Swapping side chains on a minibinder against a rhodanese domain-containing protein

The target is a rhodanese domain-containing protein from Pseudomonadota. Its binding site consists mostly of loops, here faced by a helical minibinder of 68 residues.

Target sequence: MPIRTGHRPSTTAATPHMQLDQQPQNPLSQALIEEISQLDGVFLAWSDRAPPNTVGFFLKPEEAKGAENAFMLSTEFAHVHPYPDHSLHLPVPEPLRSQAIEAGWAEPHPLAGYPTISDLMVMVYAPRDKGELAVVKTLVKSAWANASGRLG

Starting binder: MTKEEVLEEGDKLIEALEKASPEERRRVARETIKENAEIYGQSYERLERLYDSASEEELIMLIVFWPI

A model of the two together, with the target as the first chain:
């Protein structure tokens, strides 16, 4: 995993957990949503536990074969925040979770491990260009693979 | 407010709700659902179903930390 360039974005310490700076002028969220929505078993809905207009990635119940900590609420395995935030929340499986945090792509959710909140929960920072978008897609696909029972 | 202060304040609210009667938790949950539906533009009916299906431990967390 490449190291993310520059310093970590500013984020809120409280809930809602939001990214406050370093968003690109032309956000890449739509391209992300289009690609992830095509993965097996995925459907889009508004997120259950996020600010308005947050797009949630859900698995159909029959495809949601991962452990409980692979999900947010229900079968939601990731979501992307709307303008101006564009960061994501998702449970990321180990060892990729730790690698992404160390390389500067993610930070733990402040409530990770509390009841109703996966111990794998991270924020993944909004991608600033197509190269960063590829890293973010890899992280979301790992969450999908874990949530759908593809990671052994 | 720091992350530690947020978590400490949340822990105090959790402890208070744990000591409350089930009826008091339900009353607080209904007030919370109304506030969240208005503040965050969310469906009251959908939030109500989510909170109604939650265990007591889960309900407390949904009350104290929303949204995430």
């Amino acid at each position: 995993m490449p190291i993310r360039t520059g310093h970590r974005p500013s984020t809120t310490a409280a809930t809602p957990h939001m990214q406050l700076d370093q968003q690109p002028q032309n956000p890449l969220s739509q391209a992300l949503i289009e690609e992830i929505s095509q993965l097996d078993g995925v459907f889009l809905a508004w997120s259950d536990r996020a600010p308005p207009n947050t797009v949630g990635f859900f698995l159909k119940p029959e495809e949601a074969k991962g452990a409980e900590n692979a999900f947010m609420l229900s079968t939601e395995f990731a979501h992307v925040h709307p303008y101006p935030d564009h960061s994501l929340h998702l449970p990321v499986p180990e060892p990729l979770r730790s690698q992404a945090i160390e390389a500067g792509w993610a930070e733990p959710h402040p409530l990770a491990g509390y009841p109703t909140i996966s111990d794998l929960m991270v924020m993944v920072y909004a991608p600033r260009d197509k190269g960063e978008l590829a890293v973010v897609k890899t992280l979301v696909k790992s969450a999908w693979a874990n949530a759908s029972g593809r990671l052994g | 407010m720091t992350k530690e202060e947020v978590l400490e304040e949340g822990d105090k609210l959790i402890e208070a709700l744990e000591k409350a009667s089930p009826e008091e938790r339900r009353r607080v949950a209904r007030e919370t659902i109304k506030e969240n539906a208005e503040i965050y533009g969310q469906s009251y009916e959908r939030l109500e179903r989510l909170y109604d299906s939650a265990s007591e431990e889960e309900l407390i967390m949904l009350i104290v930390f929303w949204p995430i």

The site draws mainly on three target stretches: A13 to H17, W46 to P52, and H109 to I117. All structures and binding effects here are computed predictions, not experimental measurements. Each trial makes swaps in the template, the best binder so far, and the template changes only when a variant improves on it.

Is the T2S/G41L/L47N variant predicted to bind the target more tightly than the starting binder? No, binding is weaker. Binder T2 and L47 only graze target A13 and D48, G41 has no steady partner, and the variant cannot be placed reliably. Such slight contacts do not explain the loss, though replacing a loop glycine or a helical leucine might disturb the binder's fold.

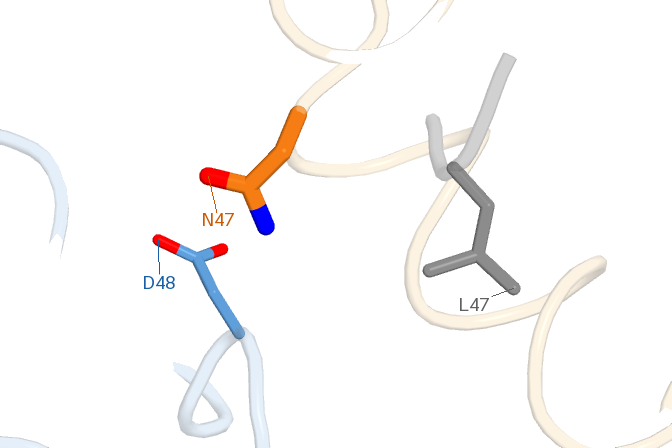
L47N near target D48, overlaid on the template's pose, with the old side chain gray, the new one orange and the target blue. In every panel, a dashed line is a polar contact in that particular model; the description keeps to bonds found in a majority of the models.

How is modelled binding affected by Y40M/F65W/W66F? Hardly at all. Binder position 40 shifts from target P52 to P51. Binder W65 keeps target L111 but loses Y114, while binder F66 gives up target D48 and L73 and gains a backbone hydrogen bond to R49. All three side chains stay bulky, and gains and losses may cancel.

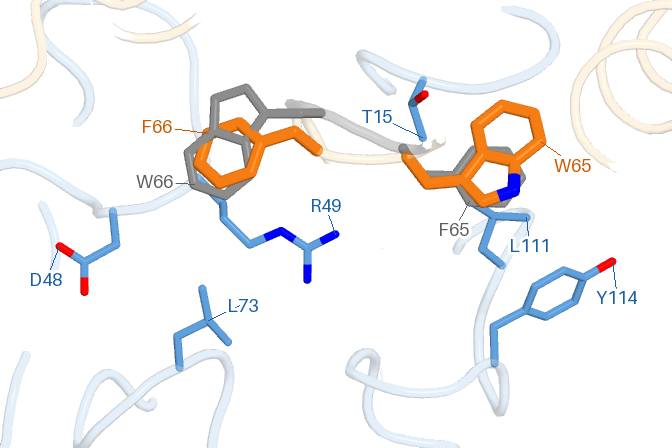
F65W/W66F with target T15, D48, R49, L73, L111 and Y114.

Would L7I/F65D be expected to disrupt binding? Yes, binding is disrupted. Binder L7 and F65 both rest against target L111, and F65 also meets target Y114. The variant has no dependable bound position. A charged aspartate probably suits this hydrophobic patch poorly, although L7I may contribute.

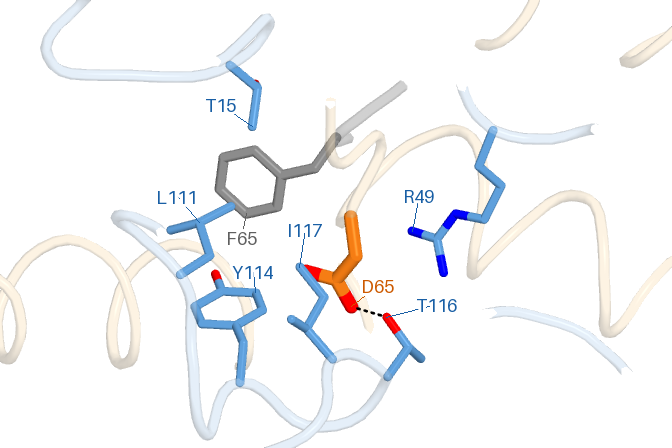
F65D among target residues including R49, L111 and Y114.

What is the predicted effect of L7M/Q42V/M61L? Unfavourable: binding suffers. In the template, binder M61 lies against target Y114 and P115, binder L7 meets target L111, and binder Q42 brushes target D48 and A50. No clear arrangement emerges afterwards. Positions 7 and 61 stay hydrophobic, so shape may matter there, or valine may suit the binder's loop poorly.

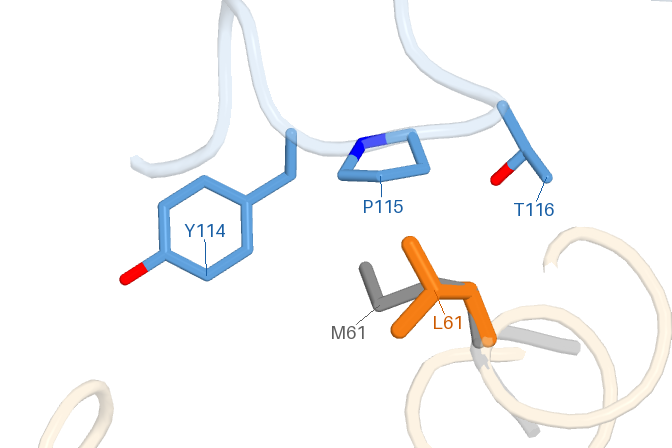
M61L beside target Y114, P115 and T116.

Does Q42M/L62M bind more tightly than the template in the model? Yes, far more tightly. Binder M42 settles against target P52, and binder M62 keeps the leucine's contact with target R49. Elsewhere, binder D11 and I14 engage target Y114, binder Y40 moves from target P52 to P16, and binder E58 is no longer close to the like-charged target E68. The gain may reflect this broader adjustment. Both swaps enter the template.

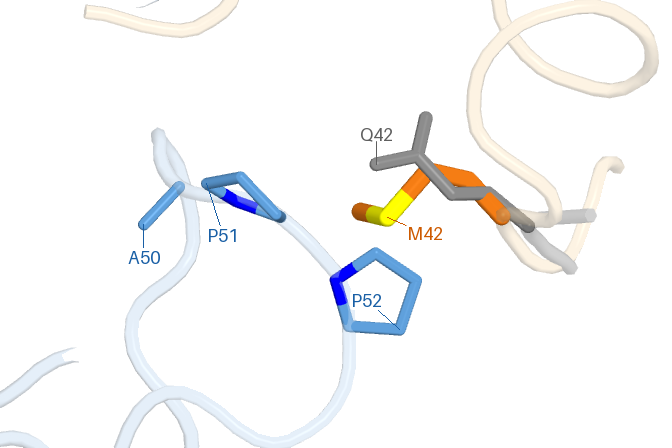
Q42M with target A50, P51 and P52, the earlier binder overlaid on the variant's pose.

How is predicted binding affected by E8A/V28A/W66G? Positively. Binder positions 8 and 28 make no lasting target contact. Binder W66 leans on target R49 and hydrogen-bonds to the D48 backbone, whereas glycine scarcely reaches R49. Binder L50 now meets that arginine, and binder F65 gains a backbone hydrogen bond to target T15. A small, flexible residue may let its neighbours settle, though the alanines could also help. All three swaps are carried forward.

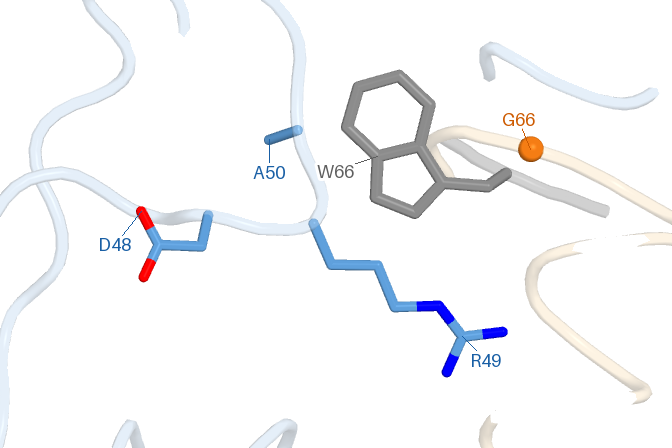
W66G near target D48, R49 and A50.

Would L7A/P67V disrupt modelled binding? Yes, severely. Binder P67 sits against target P16 and A50, while binder L7 lightly touches target P110, L111 and Y114. The variant finds no convincing placement. Proline's rigid ring may shape the binder's tail, but shortening L7 could matter too.

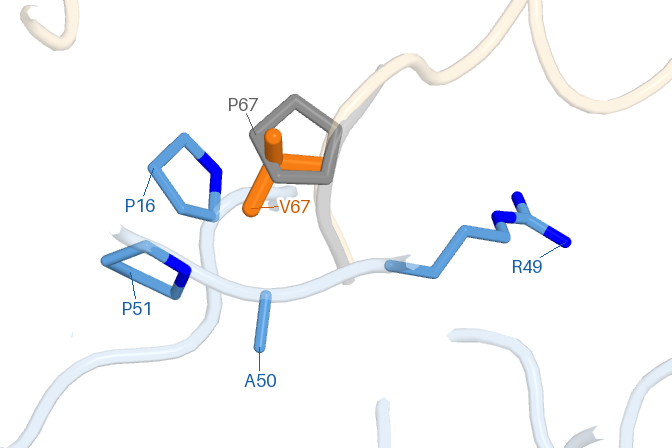
P67V with target P16, R49, A50 and P51.

What effect is K3R/R46M/P67Q computed to have? Very unfavourable: binding suffers greatly. Binder R3 adds hydrogen bonds to the target backbone at T12 and A13 and a salt bridge to E107. However, binder position 46 loses target W46, and position 67 loses target P16. The new polar contacts apparently cannot offset the other changes.

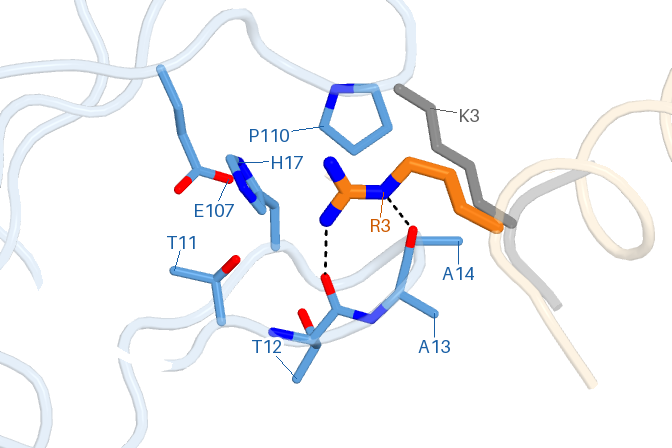
K3R with target residues including T12, A13, E107 and P110.

Is T32S/M42N/E57D predicted to bind more tightly than the template? Yes, it binds more tightly. Binder N42 retains target P52 and adds a hydrogen bond to the A50 backbone, a natural partner for an amide. Binder D57 loses target P115 and only skims T116, and binder position 32 has no steady contact either way. No swap can be credited alone, and all three join the template.

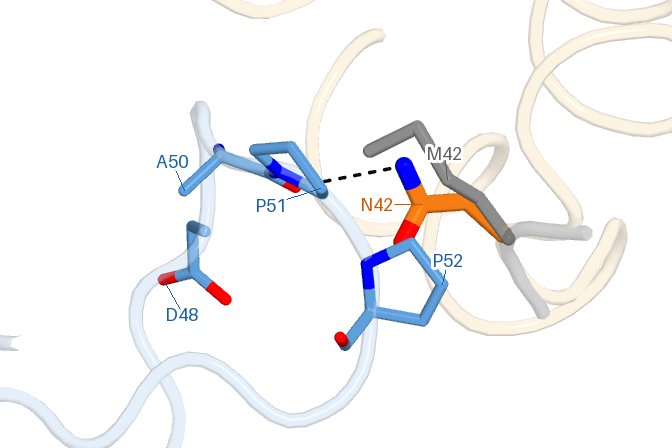
M42N beside target D48, A50, P51 and P52.

How does computed binding respond to N42E/L50R/F65Y? Very negatively. Binder E42 loses the hydrogen bond to target A50, although binder R50 gains one to the target D48 backbone. Target Y114 loses its packing with binder positions 11, 14 and 65. Uncovering that ring is a plausible cost, though the two new charges may also matter.

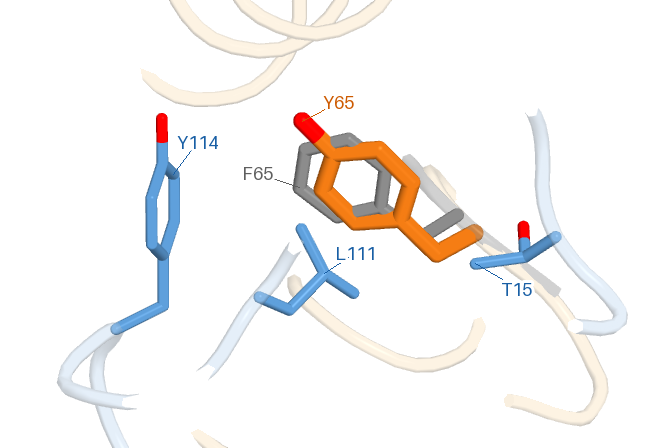
F65Y with target T15, L111 and Y114.

Would L7M/I14L/P67Q disrupt binding? Yes, a large loss is predicted. In the template, binder I14 meets target Y114, binder L7 lies at the edge of the same patch, and binder P67 meets target A50. The variant's position is too uncertain to read contacts from. Losing P67 again accompanies a steep decline, but never in isolation.

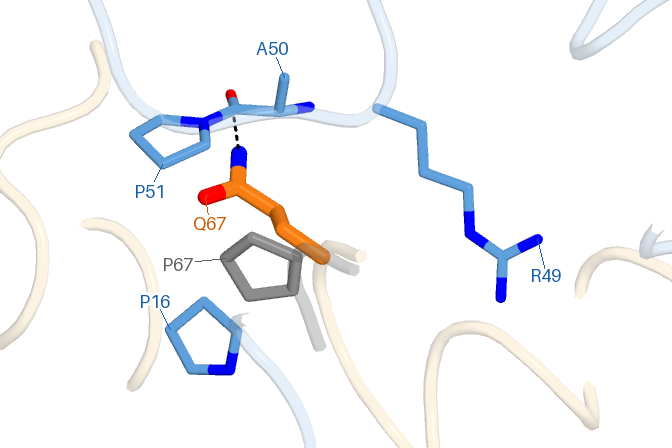
P67Q near target P16, R49, A50 and P51.

What is the modelled effect of K3E/D11L? Strongly unfavourable: binding falls sharply. Binder E3 keeps target A13 but loses P110. Binder L11 still touches target Y114 but cannot hydrogen-bond to it as aspartate does, and binder I14 loses that ring. The missing bond, the charge reversal at position 3, or both may be responsible.

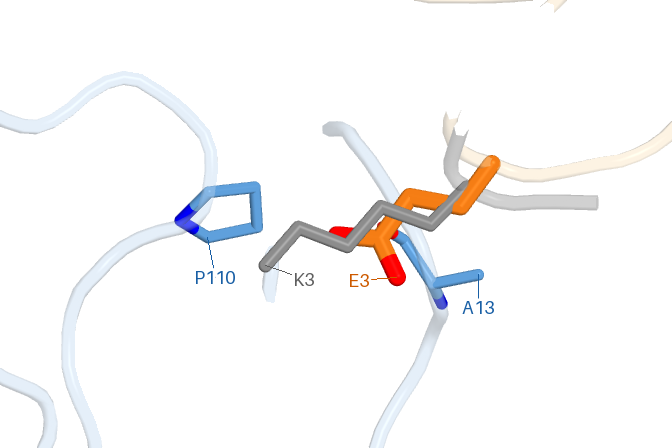
K3E beside target A13 and P110.

Is K3R/F65A expected to bind more tightly than the template? No, binding is far weaker. Binder K3 lies along target A13 and P110, and binder F65 covers target L111 and Y114. The variant yields no trustworthy complex. Alanine is probably too small to replace the ring, though K3R is not cleared of blame.

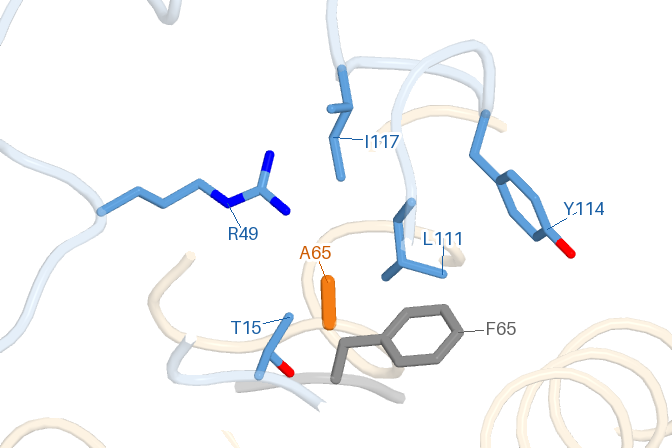
F65A with target T15, R49, L111, Y114 and I117.

How is predicted binding affected by G41E/M61I/G66F? Negatively, by a wide margin. Binder I61 keeps target P115 but loses Y114, and binder E41 finds no partner. Binder F66 gains target D48 and R49, yet binder Y40 leaves target P16, and the hydrogen bond from binder N42 moves from target A50 to D48. Branching at 61 or renewed bulk in the binder's loops may upset the fit.

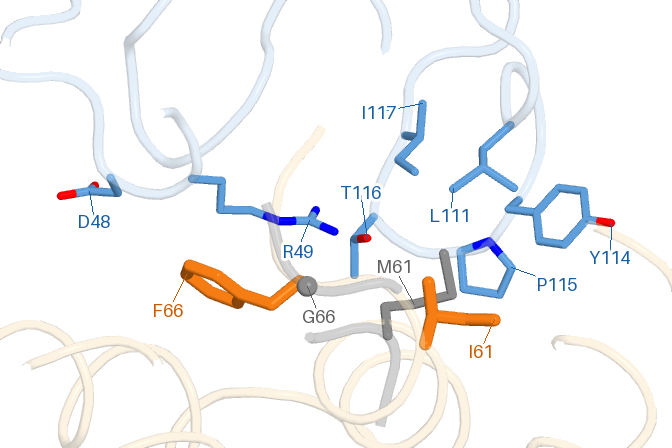
M61I/G66F among target residues including D48, R49, Y114 and P115.

Would G41L/R46E/D57P disrupt binding in the model? Yes, badly. Binder R46 forms a salt bridge with target D48, whereas glutamate makes no steady contact and may be repelled. Binder positions 41 and 57 remain marginal, though both swaps could alter the backbone, and binder N42 loses its hydrogen bond to target A50.

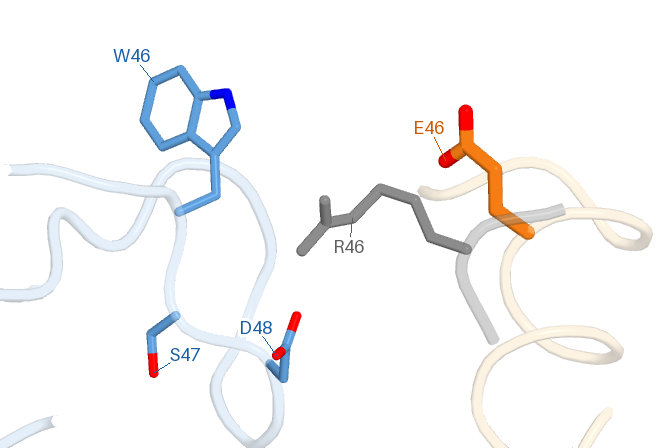
R46E near target W46, S47 and D48.

What is the expected effect of V6Q/Y40F/L50F? Highly unfavourable: binding suffers heavily. The swapped positions keep their respective target partners, A14, P16 and D48, and binder F50 adds target L73. Binder N42 loses its bond to target A50, and binder I68 shifts its packing from target T15 to R49. These modest changes do not readily explain so large a drop.

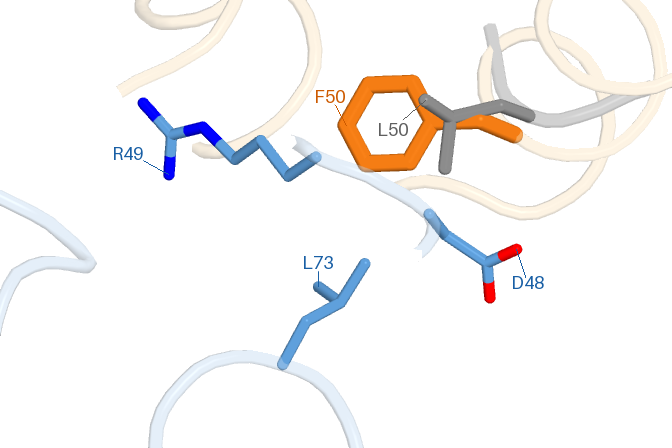
L50F with target D48, R49 and L73.

Does L7E/Y40N bind more tightly than the template? No, predicted binding is much weaker. Binder L7 borders target P110, L111 and Y114, and binder Y40 rests on target P16. No reliable binding geometry remains. Both swaps put polar groups beside largely nonpolar surfaces, which probably suits neither.

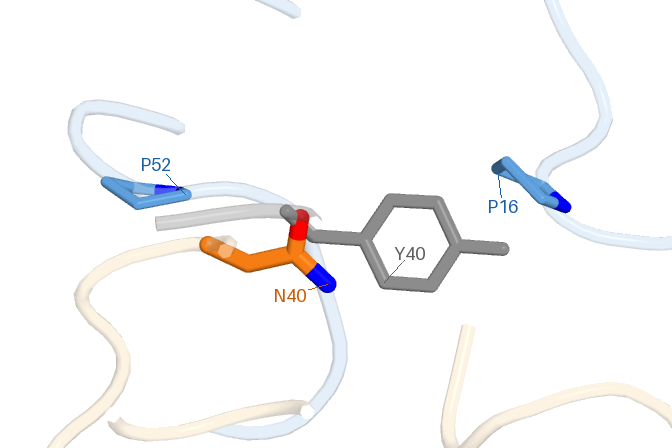
Y40N with target P16 and P52.

How is modelled binding affected by R26K/N42M/D52E? It isn't, really, so the template stays. Binder positions 26 and 52 have no steady target partners. Binder M42 keeps target P52 without the hydrogen bond to A50, while binder R46 and P67 regain target W46 and P16. That bond therefore seems dispensable when packing compensates.

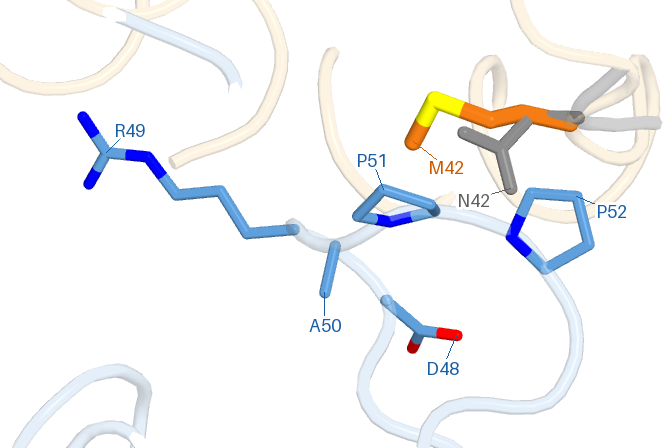
N42M beside target D48, R49, A50, P51 and P52.

The best design overall carries E8A/V28A/T32S/Q42N/E57D/L62M/W66G. Its interface is modelled with confidence, and it is predicted to bind far better than the starting binder.

Final binder: MTKEEVLAEGDKLIEALEKASPEERRRAARESIKENAEIYGNSYERLERLYDSASEDELIMMIVFGPI

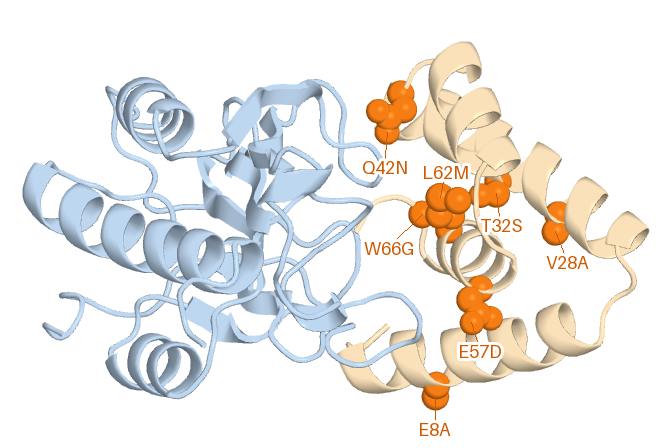
The whole final complex, with the target pale blue, the binder pale orange and side chains that differ from the start as orange spheres.

The predictions favour a binder that covers target L111, Y114 and P115 with hydrophobic side chains, namely F65, M61 and I14, while binder D11 hydrogen-bonds to the tyrosine. Along target D48 to P52, they favour a positive residue at binder position 46, leucine at 50, methionine at 62, and asparagine or methionine at 42. The preferred tail has a small G66 and a rigid P67, followed by I68, whose backbone bonds to target H17, R49 and H109. Binder K3, V6 and Y40 supply packing against target A13, A14 and P16.

Because the swaps come in groups, each preference is an inference. With that caution, the predictions argue against a small or charged residue at binder position 65, acidic residues at 3, 7 or 46, and replacing G41, M61 or P67. They also caution against judging a swap by its added contacts alone, since these can come with greater losses elsewhere.